Mutational analysis of a minibinder against an Asgard group DUF547 domain-containing protein

Target, DUF547 domain-containing protein: MASQVIDKSVLLSYLKDGKVNYSLLKNDLWLKKNLEKMKNTNVKELTYSEEFAFWLNAYNLLTLQAVCKELEKNPNWKGNLSYFSRIRFFALRRHSIGSKKISLYTLENKILRKKFKDPRIHFAINCASISCPFLPGKLFEADSLETYLEDLTYQFINDQNSVILNEDTLSLNQIFKWYKKDFKEGGGLITFINKYWKGSKIPNNIRIEYLKYDWHINSIS

Starting binder: MTEEKRRRLRELERELRRLVKEYNREYYEEHGEPFDTDGPFSALDTFMSRPEVEEVLEEMKKLL

Predicted structure:
Amino acid sequence: MASQVIDKSVLLSYLKDGKVNYSLLKNDLWLKKNLEKMKNTNVKELTYSEEFAFWLNAYNLLTLQAVCKELEKNPNWKGNLSYFSRIRFFALRRHSIGSKKISLYTLENKILRKKFKDPRIHFAINCASISCPFLPGKLFEADSLETYLEDLTYQFINDQNSVILNEDTLSLNQIFKWYKKDFKEGGGLITFINKYWKGSKIPNNIRIEYLKYDWHINSIS
Amino acid sequence: MTEEKRRRLRELERELRRLVKEYNREYYEEHGEPFDTDGPFSALDTFMSRPEVEEVLEEMKKLL
Repeated sequence: MASQVIDKSVLLSYLKDGKVNYSLLKNDLWLKKNLEKMKNTNVKELTYSEEFAFWLNAYNLLTLQAVCKELEKNPNWKGNLSYFSRIRFFALRRHSIGSKKISLYTLENKILRKKFKDPRIHFAINCASISCPFLPGKLFEADSLETYLEDLTYQFINDQNSVILNEDTLSLNQIFKWYKKDFKEGGGLITFINKYWKGSKIPNNIRIEYLKYDWHINSIS
Repeated sequence: MTEEKRRRLRELERELRRLVKEYNREYYEEHGEPFDTDGPFSALDTFMSRPEVEEVLEEMKKLL
């Protein structure tokens, strides 16, 4: 019972103001134990929602593990600040997960985006950068997945570091530019944002700009 | 990792950087704007799918 309670909220205990305490996280066996269980999971036996939750958790936990390993090699590592660093981290580094051996690039693009086709994925996964959506504080579960995806999307869209409306200009996090194809359904990007936006309705013809993306590591220390 | 593997990886890293620079030039000529260096996926996916890039990445994977 204690381990199950910890499993529900363990990630929240490593978070402060959207940043991750990787030094503390690497010493907790929770991460290793969860990834070990997920390594040999037969995803073909899961329901759609169970598999969706599984791959979302896989992305986030594998990213945390990869960052912990980078910091172990180089305590002064500042994140994936260059093209090459990002290619190595996301495309070349492979992980044993879900009975596959795949990169984070493959997991995101060939599994999450291709199979589930849900733009809310982009607000649920964390790439360890300051400009990324905040790491979710708890693991995804099939029976609460819909509600949790809605909540995370709402939080991101209404974060002043992600979406800024000024007079006649809308300034957006780069992920809206990178993944614009994923927002085409349902009336397009502005319609999608308006579904969650707390402020005055954003006009469809508003001028769009994109915020600078900061790839520095999202570490507390 | 052997010194031979480390030397080969440095060569492949230099080649990958050259391919990125060449792709940036091509992209600018086609689109009138620079390749988005911060964007890992829409334009990066096109770059990653080029045969010459795939060859470099596959060899790097074998060495890592």

All structures and binding outcomes here are computed predictions, with no affinity measurements behind them.

Design 1. D36S/G39I alters the binder loop, where Asp36 forms a salt bridge with target Lys177 and Gly39 grazes target Trp178. The pair is predicted to be neutral for binding and is not kept. Ser36 loses the bridge and Ile39 makes only glancing contacts, suggesting that the bridge is dispensable.

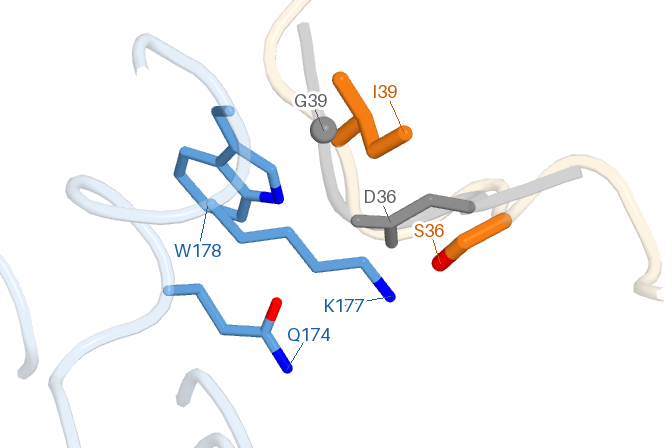
D36S/G39I near target Lys177 and Trp178, with old side chains gray, new ones orange and target residues blue. The close-ups each come from a single predicted structure, whose polar contacts are dashed; the text goes by what most predictions agree on, which may be fewer bonds.

Design 2. N24M/F41M replaces Asn24 in helix 1, which has no stable target contact, and loop Phe41, which rests against target Tyr105, Glu108 and Tyr179. The variant is expected to bind about equally and is set aside. Met24 stays unengaged, while Met41 meets target Phe90, perhaps trading one hydrophobic contact for another.

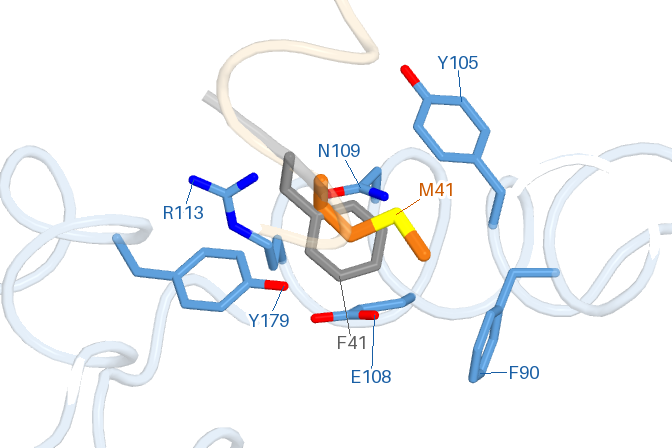
F41M with target Phe90, Tyr105, Glu108 and Tyr179.

Design 3. D36L/D38R/F41N/M48R changes loop Asp36 and Phe41 again, along with Asp38, which has a backbone hydrogen bond to target Trp215, and Met48 in helix 2, which skims target Ala91. The modelled interaction loses strength against the starting binder, which is retained. No reliable binding pose emerges, so contacts cannot explain the loss.

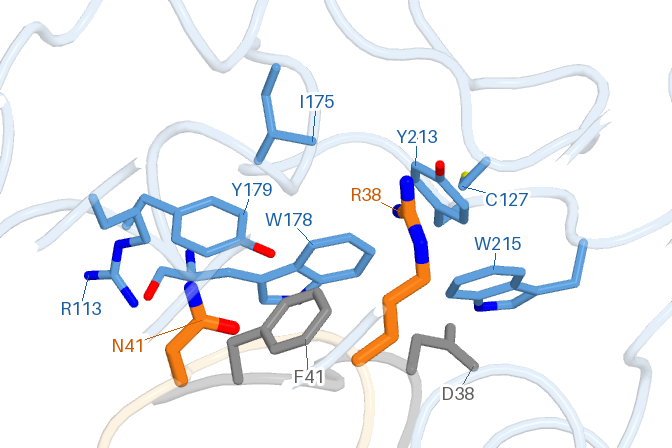
D38R/F41N superposed on the earlier pose, near target Trp178, Tyr179 and Trp215.

Design 4. D38N/L64Y changes loop Asp38, bonded to target Trp215, and the binder's terminal Leu64, which touches target Leu92. The computed complex is about as tight as before, and neither mutation is kept. Asn38 preserves the backbone bond, which apparently needs no negative charge. Tyr64 additionally reaches target Arg88, without evident benefit.

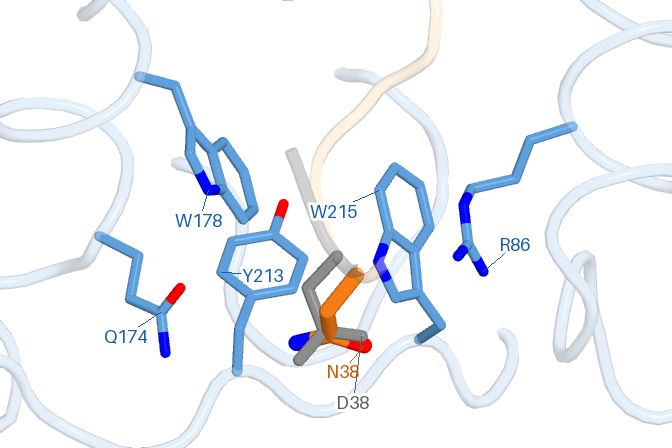
D38N with target Arg86, Trp178 and Trp215.

Design 5. N24D/D36P replaces the binder's unengaged Asn24 and Asp36, the partner of target Lys177. The mutations are predicted to be neutral and are dropped. Neither new residue holds a target contact, again suggesting that this salt bridge contributes little.

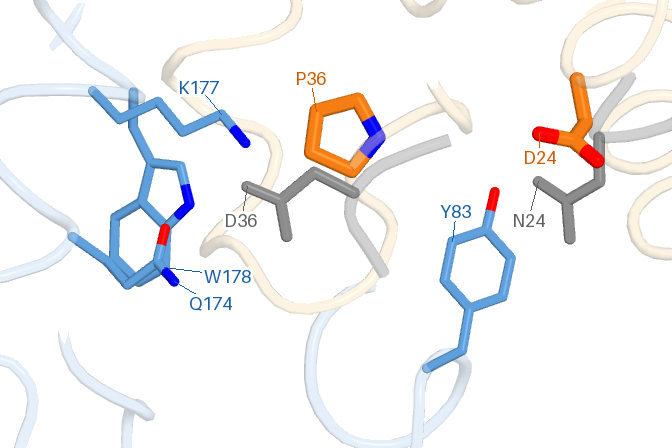
N24D/D36P with target Tyr83, Lys177 and Trp178.

Design 6. E13V/S42V replaces Glu13 in helix 1, which touches target Phe84 and pairs with target Arg88, and loop Ser42, hydrogen-bonded to the target Trp178 backbone. Predicted binding is about equal, so the starting binder stands. Val13 retains target Phe84 and Val42 meets target Tyr179; nonpolar contact may offset the lost polar bonds.

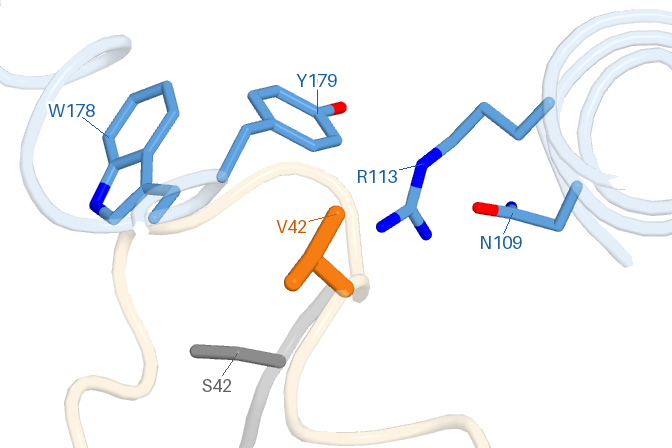
S42V with target Asn109, Trp178 and Tyr179.

Design 7. L44T/S49D changes loop Leu44 and Ser49 in helix 2, neither in steady contact with the target. The modelled interaction gains strength, making this the best design so far. Asp49 forms a salt bridge with target Lys110, while Thr44 remains unengaged. The new charge pair plausibly helps, but the mutations are not tested separately and other contacts shift: binder Phe41 gains target Ile87, and binder Asp45 loses its hydrogen bond to target Tyr105.

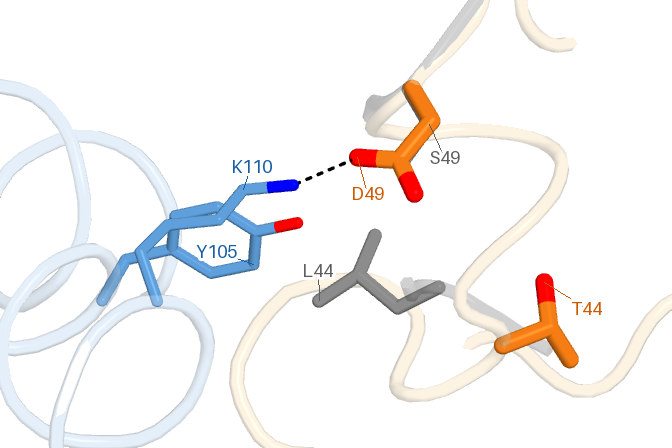
L44T/S49D near target Tyr105 and Lys110, with the old binder superposed on the new pose.

Design 8. E13D/D38K/D45Q/L57W spans the loop and all three helices. Binder Glu13 pairs with target Arg88, Asp38 bonds to target Trp215, Asp45 grazes target Lys181, and Leu57 lies against target Leu92. With these mutations, the predicted complex is far weaker, and they are discarded. The binder cannot be placed reliably, leaving the cause unresolved.

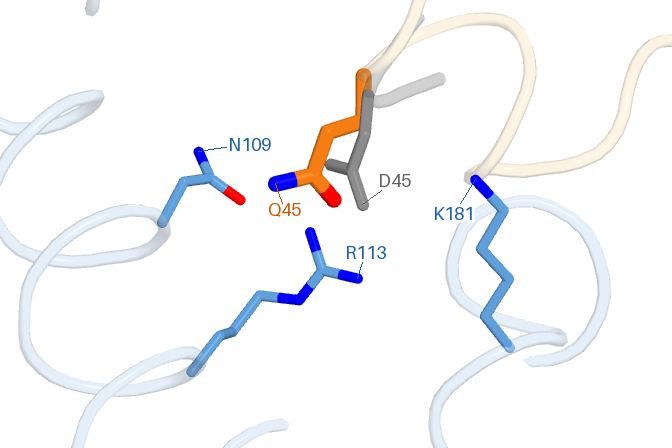
D45Q superposed on the earlier pose, near target Asn109, Arg113 and Lys181.

Design 9. E13Q/R17E/M48Y/M60H alters binder helix residues that contact target Arg88, Phe84, Tyr105 and Leu92, respectively. The set is predicted to be strongly detrimental and is rejected. Disrupted packing at the two methionine sites could contribute, but the pose is too uncertain to tell.

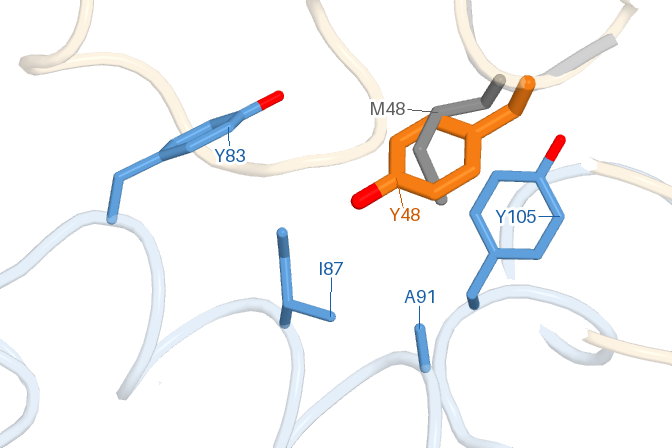
M48Y with target Tyr83, Ile87, Ala91 and Tyr105.

Design 10. F41P/K61R replaces loop Phe41, now against target Arg86, Ile87, Phe90 and Tyr105, and Lys61 in helix 3, against target Leu92 and Arg94. The variant is predicted to bind far better, and both mutations are carried forward. Pro41 occupies the same patch, and neighboring Ser42 gains hydrogen bonds to target Glu108 and Asn109. Arg61 bonds to the backbone of target Ala91 and Leu92, despite the nearby positive charge of target Arg94. Proline may fix a favorable loop shape while arginine anchors the helix, though their shares are unknown.

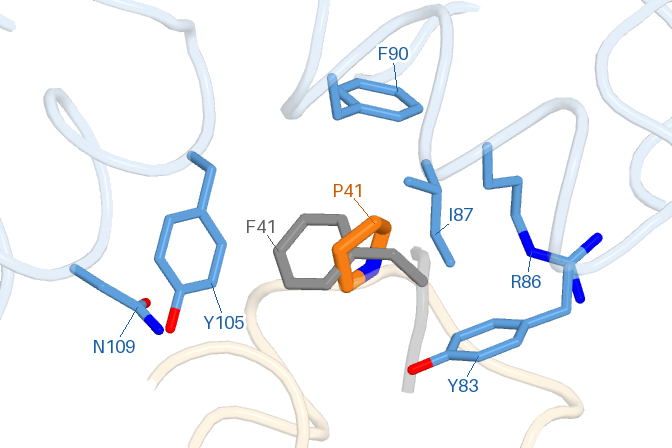
F41P with target Arg86, Ile87, Phe90 and Tyr105.

Design 11. L9Y/P34R changes Leu9 in helix 1 and loop Pro34, both lacking stable target contacts. The computed interaction roughly keeps the strength of the best design so far, which stays unchanged. Tyr9 reaches target Leu92 and Arg34 remains free, so that extra packing seems to add little.

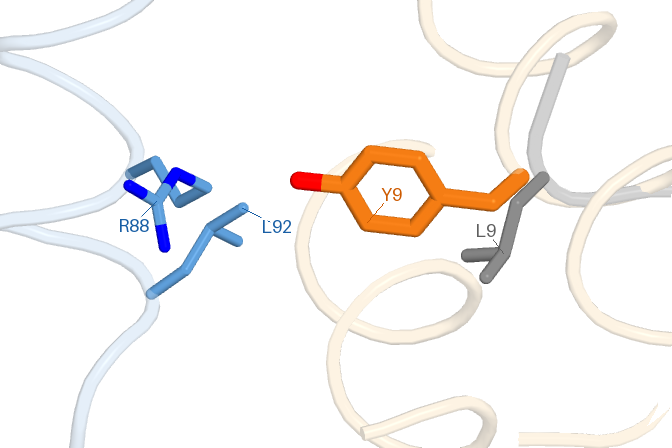
L9Y with target Arg88 and Leu92.

Design 12. P41L/E58D replaces binder Pro41, seated on the patch around target Phe90, and the noncontacting Glu58 in helix 3. When the pair is introduced, the modelled complex is far weaker, and neither is kept. Leu41 additionally touches target Tyr83 and Ala91, but binder Ser42 loses hydrogen bonds to target Asn109 and Tyr179. Loop geometry probably matters more here than hydrophobic bulk, although E58D could contribute.

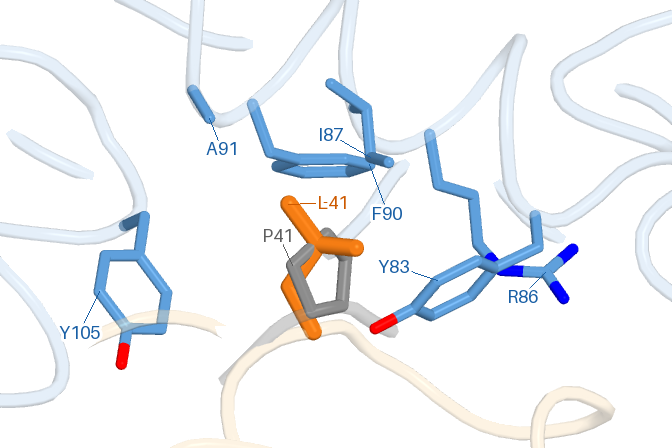
P41L with target Tyr83, Ile87, Phe90 and Ala91.

Design 13. L9Y/V20L/N24Q/D45E alters helices 1 and 2. Binder Leu9 and Asn24 are unengaged, Val20 rests on target Tyr83 and Phe84, and Asp45 only brushes target Tyr105 and Asn109. The set is predicted to be beneficial and is adopted. Glu45 forms salt bridges with target Arg113 and Lys181 and a hydrogen bond with target Asn109. Tyr9 bonds to target Arg88 and touches target Leu92, Leu20 keeps the aromatic contacts, and Gln24 stays free. Glutamate's longer reach toward the basic residues is a likely explanation, though D45E is not tested alone.

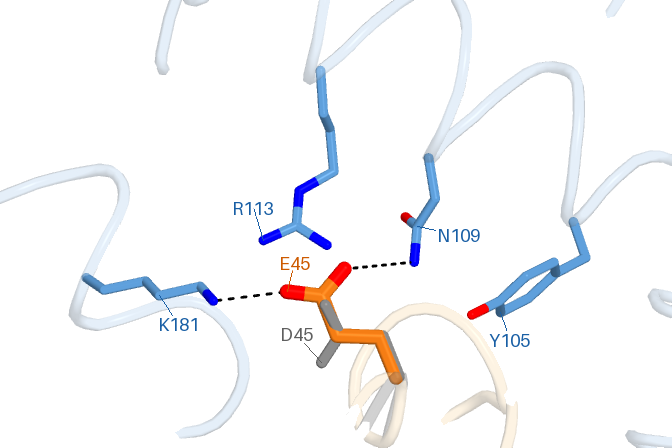
D45E with target Asn109, Arg113 and Lys181.

Design 14. G39D/L64M replaces loop Gly39, which has a backbone hydrogen bond to target Arg86, and terminal Leu64, beside target Leu92. The variant is expected to bind far worse and is discarded. Both contacts survive and Asp39 adds a hydrogen bond to target Trp178, while binder Tyr9 loses its bond to target Arg88. These changes hardly explain so large a drop. Since Ile39 is tolerated in design 1, burying a charge or straining the now proline-stiffened loop seems likelier than size alone.

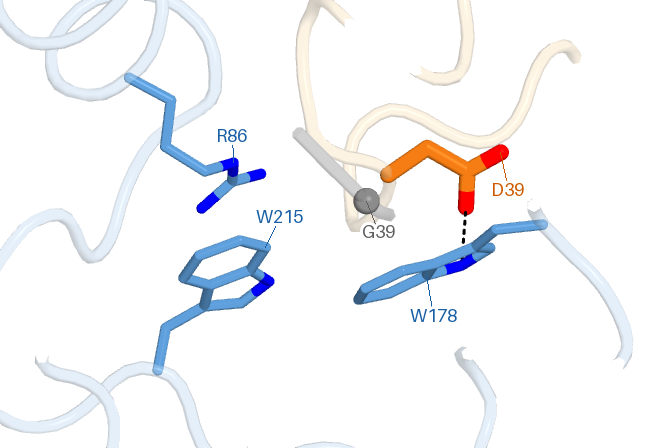
G39D with target Arg86, Trp178 and Trp215.

Design 15. S42K/T44I changes two binder loop residues: Ser42, hydrogen-bonded to target Glu108, Asn109, Arg113 and Tyr179, and Thr44, now bonded to target Tyr83. The predicted interaction loses strength against the best design so far, which is retained. Lys42 lies against target Asn109 and Tyr179, close to the like-charged Arg113, and Ile44 meets target Ile87. Lost hydrogen bonds and charge repulsion probably outweigh the new packing.

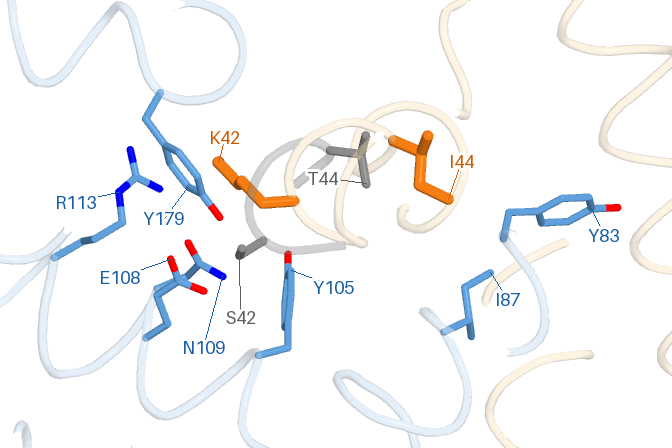
S42K/T44I with target Tyr83, Ile87, Glu108, Arg113 and Tyr179.

Design 13 is the best overall. It carries L9Y/V20L/N24Q/F41P/L44T/D45E/S49D/K61R, has a confidently modelled interface, and is predicted to bind far better than the starting binder.

Final binder: MTEEKRRRYRELERELRRLLKEYQREYYEEHGEPFDTDGPPSATETFMDRPEVEEVLEEMRKLL

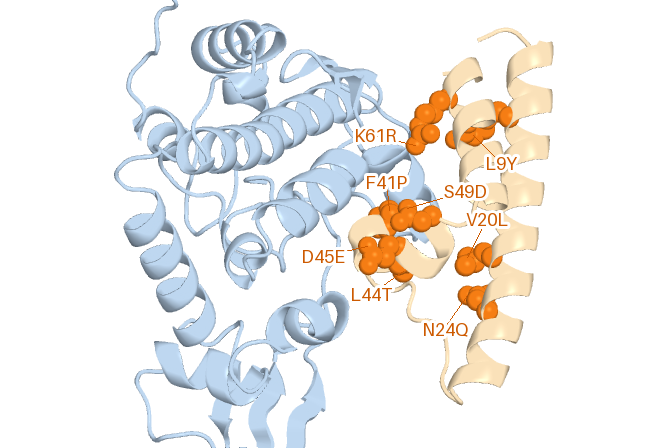
The final complex, with the target pale blue, the binder pale orange and mutated side chains as orange spheres.

The predictions favor a binder with a compact, well-shaped central loop. Its residues 37 to 39 make backbone hydrogen bonds to target Arg86, Pro40 rests on target Trp178 and Trp215, and Pro41 fits against target Ile87, Phe90 and Tyr105. Small hydroxyl side chains suit binder positions 42 and 44. On helix 2, acidic Glu45 and Asp49 complement target Arg113, Lys181 and Lys110. Hydrophobic side chains at binder positions 16, 20, 47 and 48 cover target Tyr83, Phe84 and Ile87, while those at 57, 60 and 64 surround target Leu92, with binder Arg61 bonding to the adjacent backbone.

The predictions disfavor leucine in place of binder Pro41, aspartate at 39, and lysine at 42 with isoleucine at 44, although each is seen only alongside another mutation. Overall, they favor preserving the loop's hydrogen bonds and matching the target's positive charges over simply adding contacts.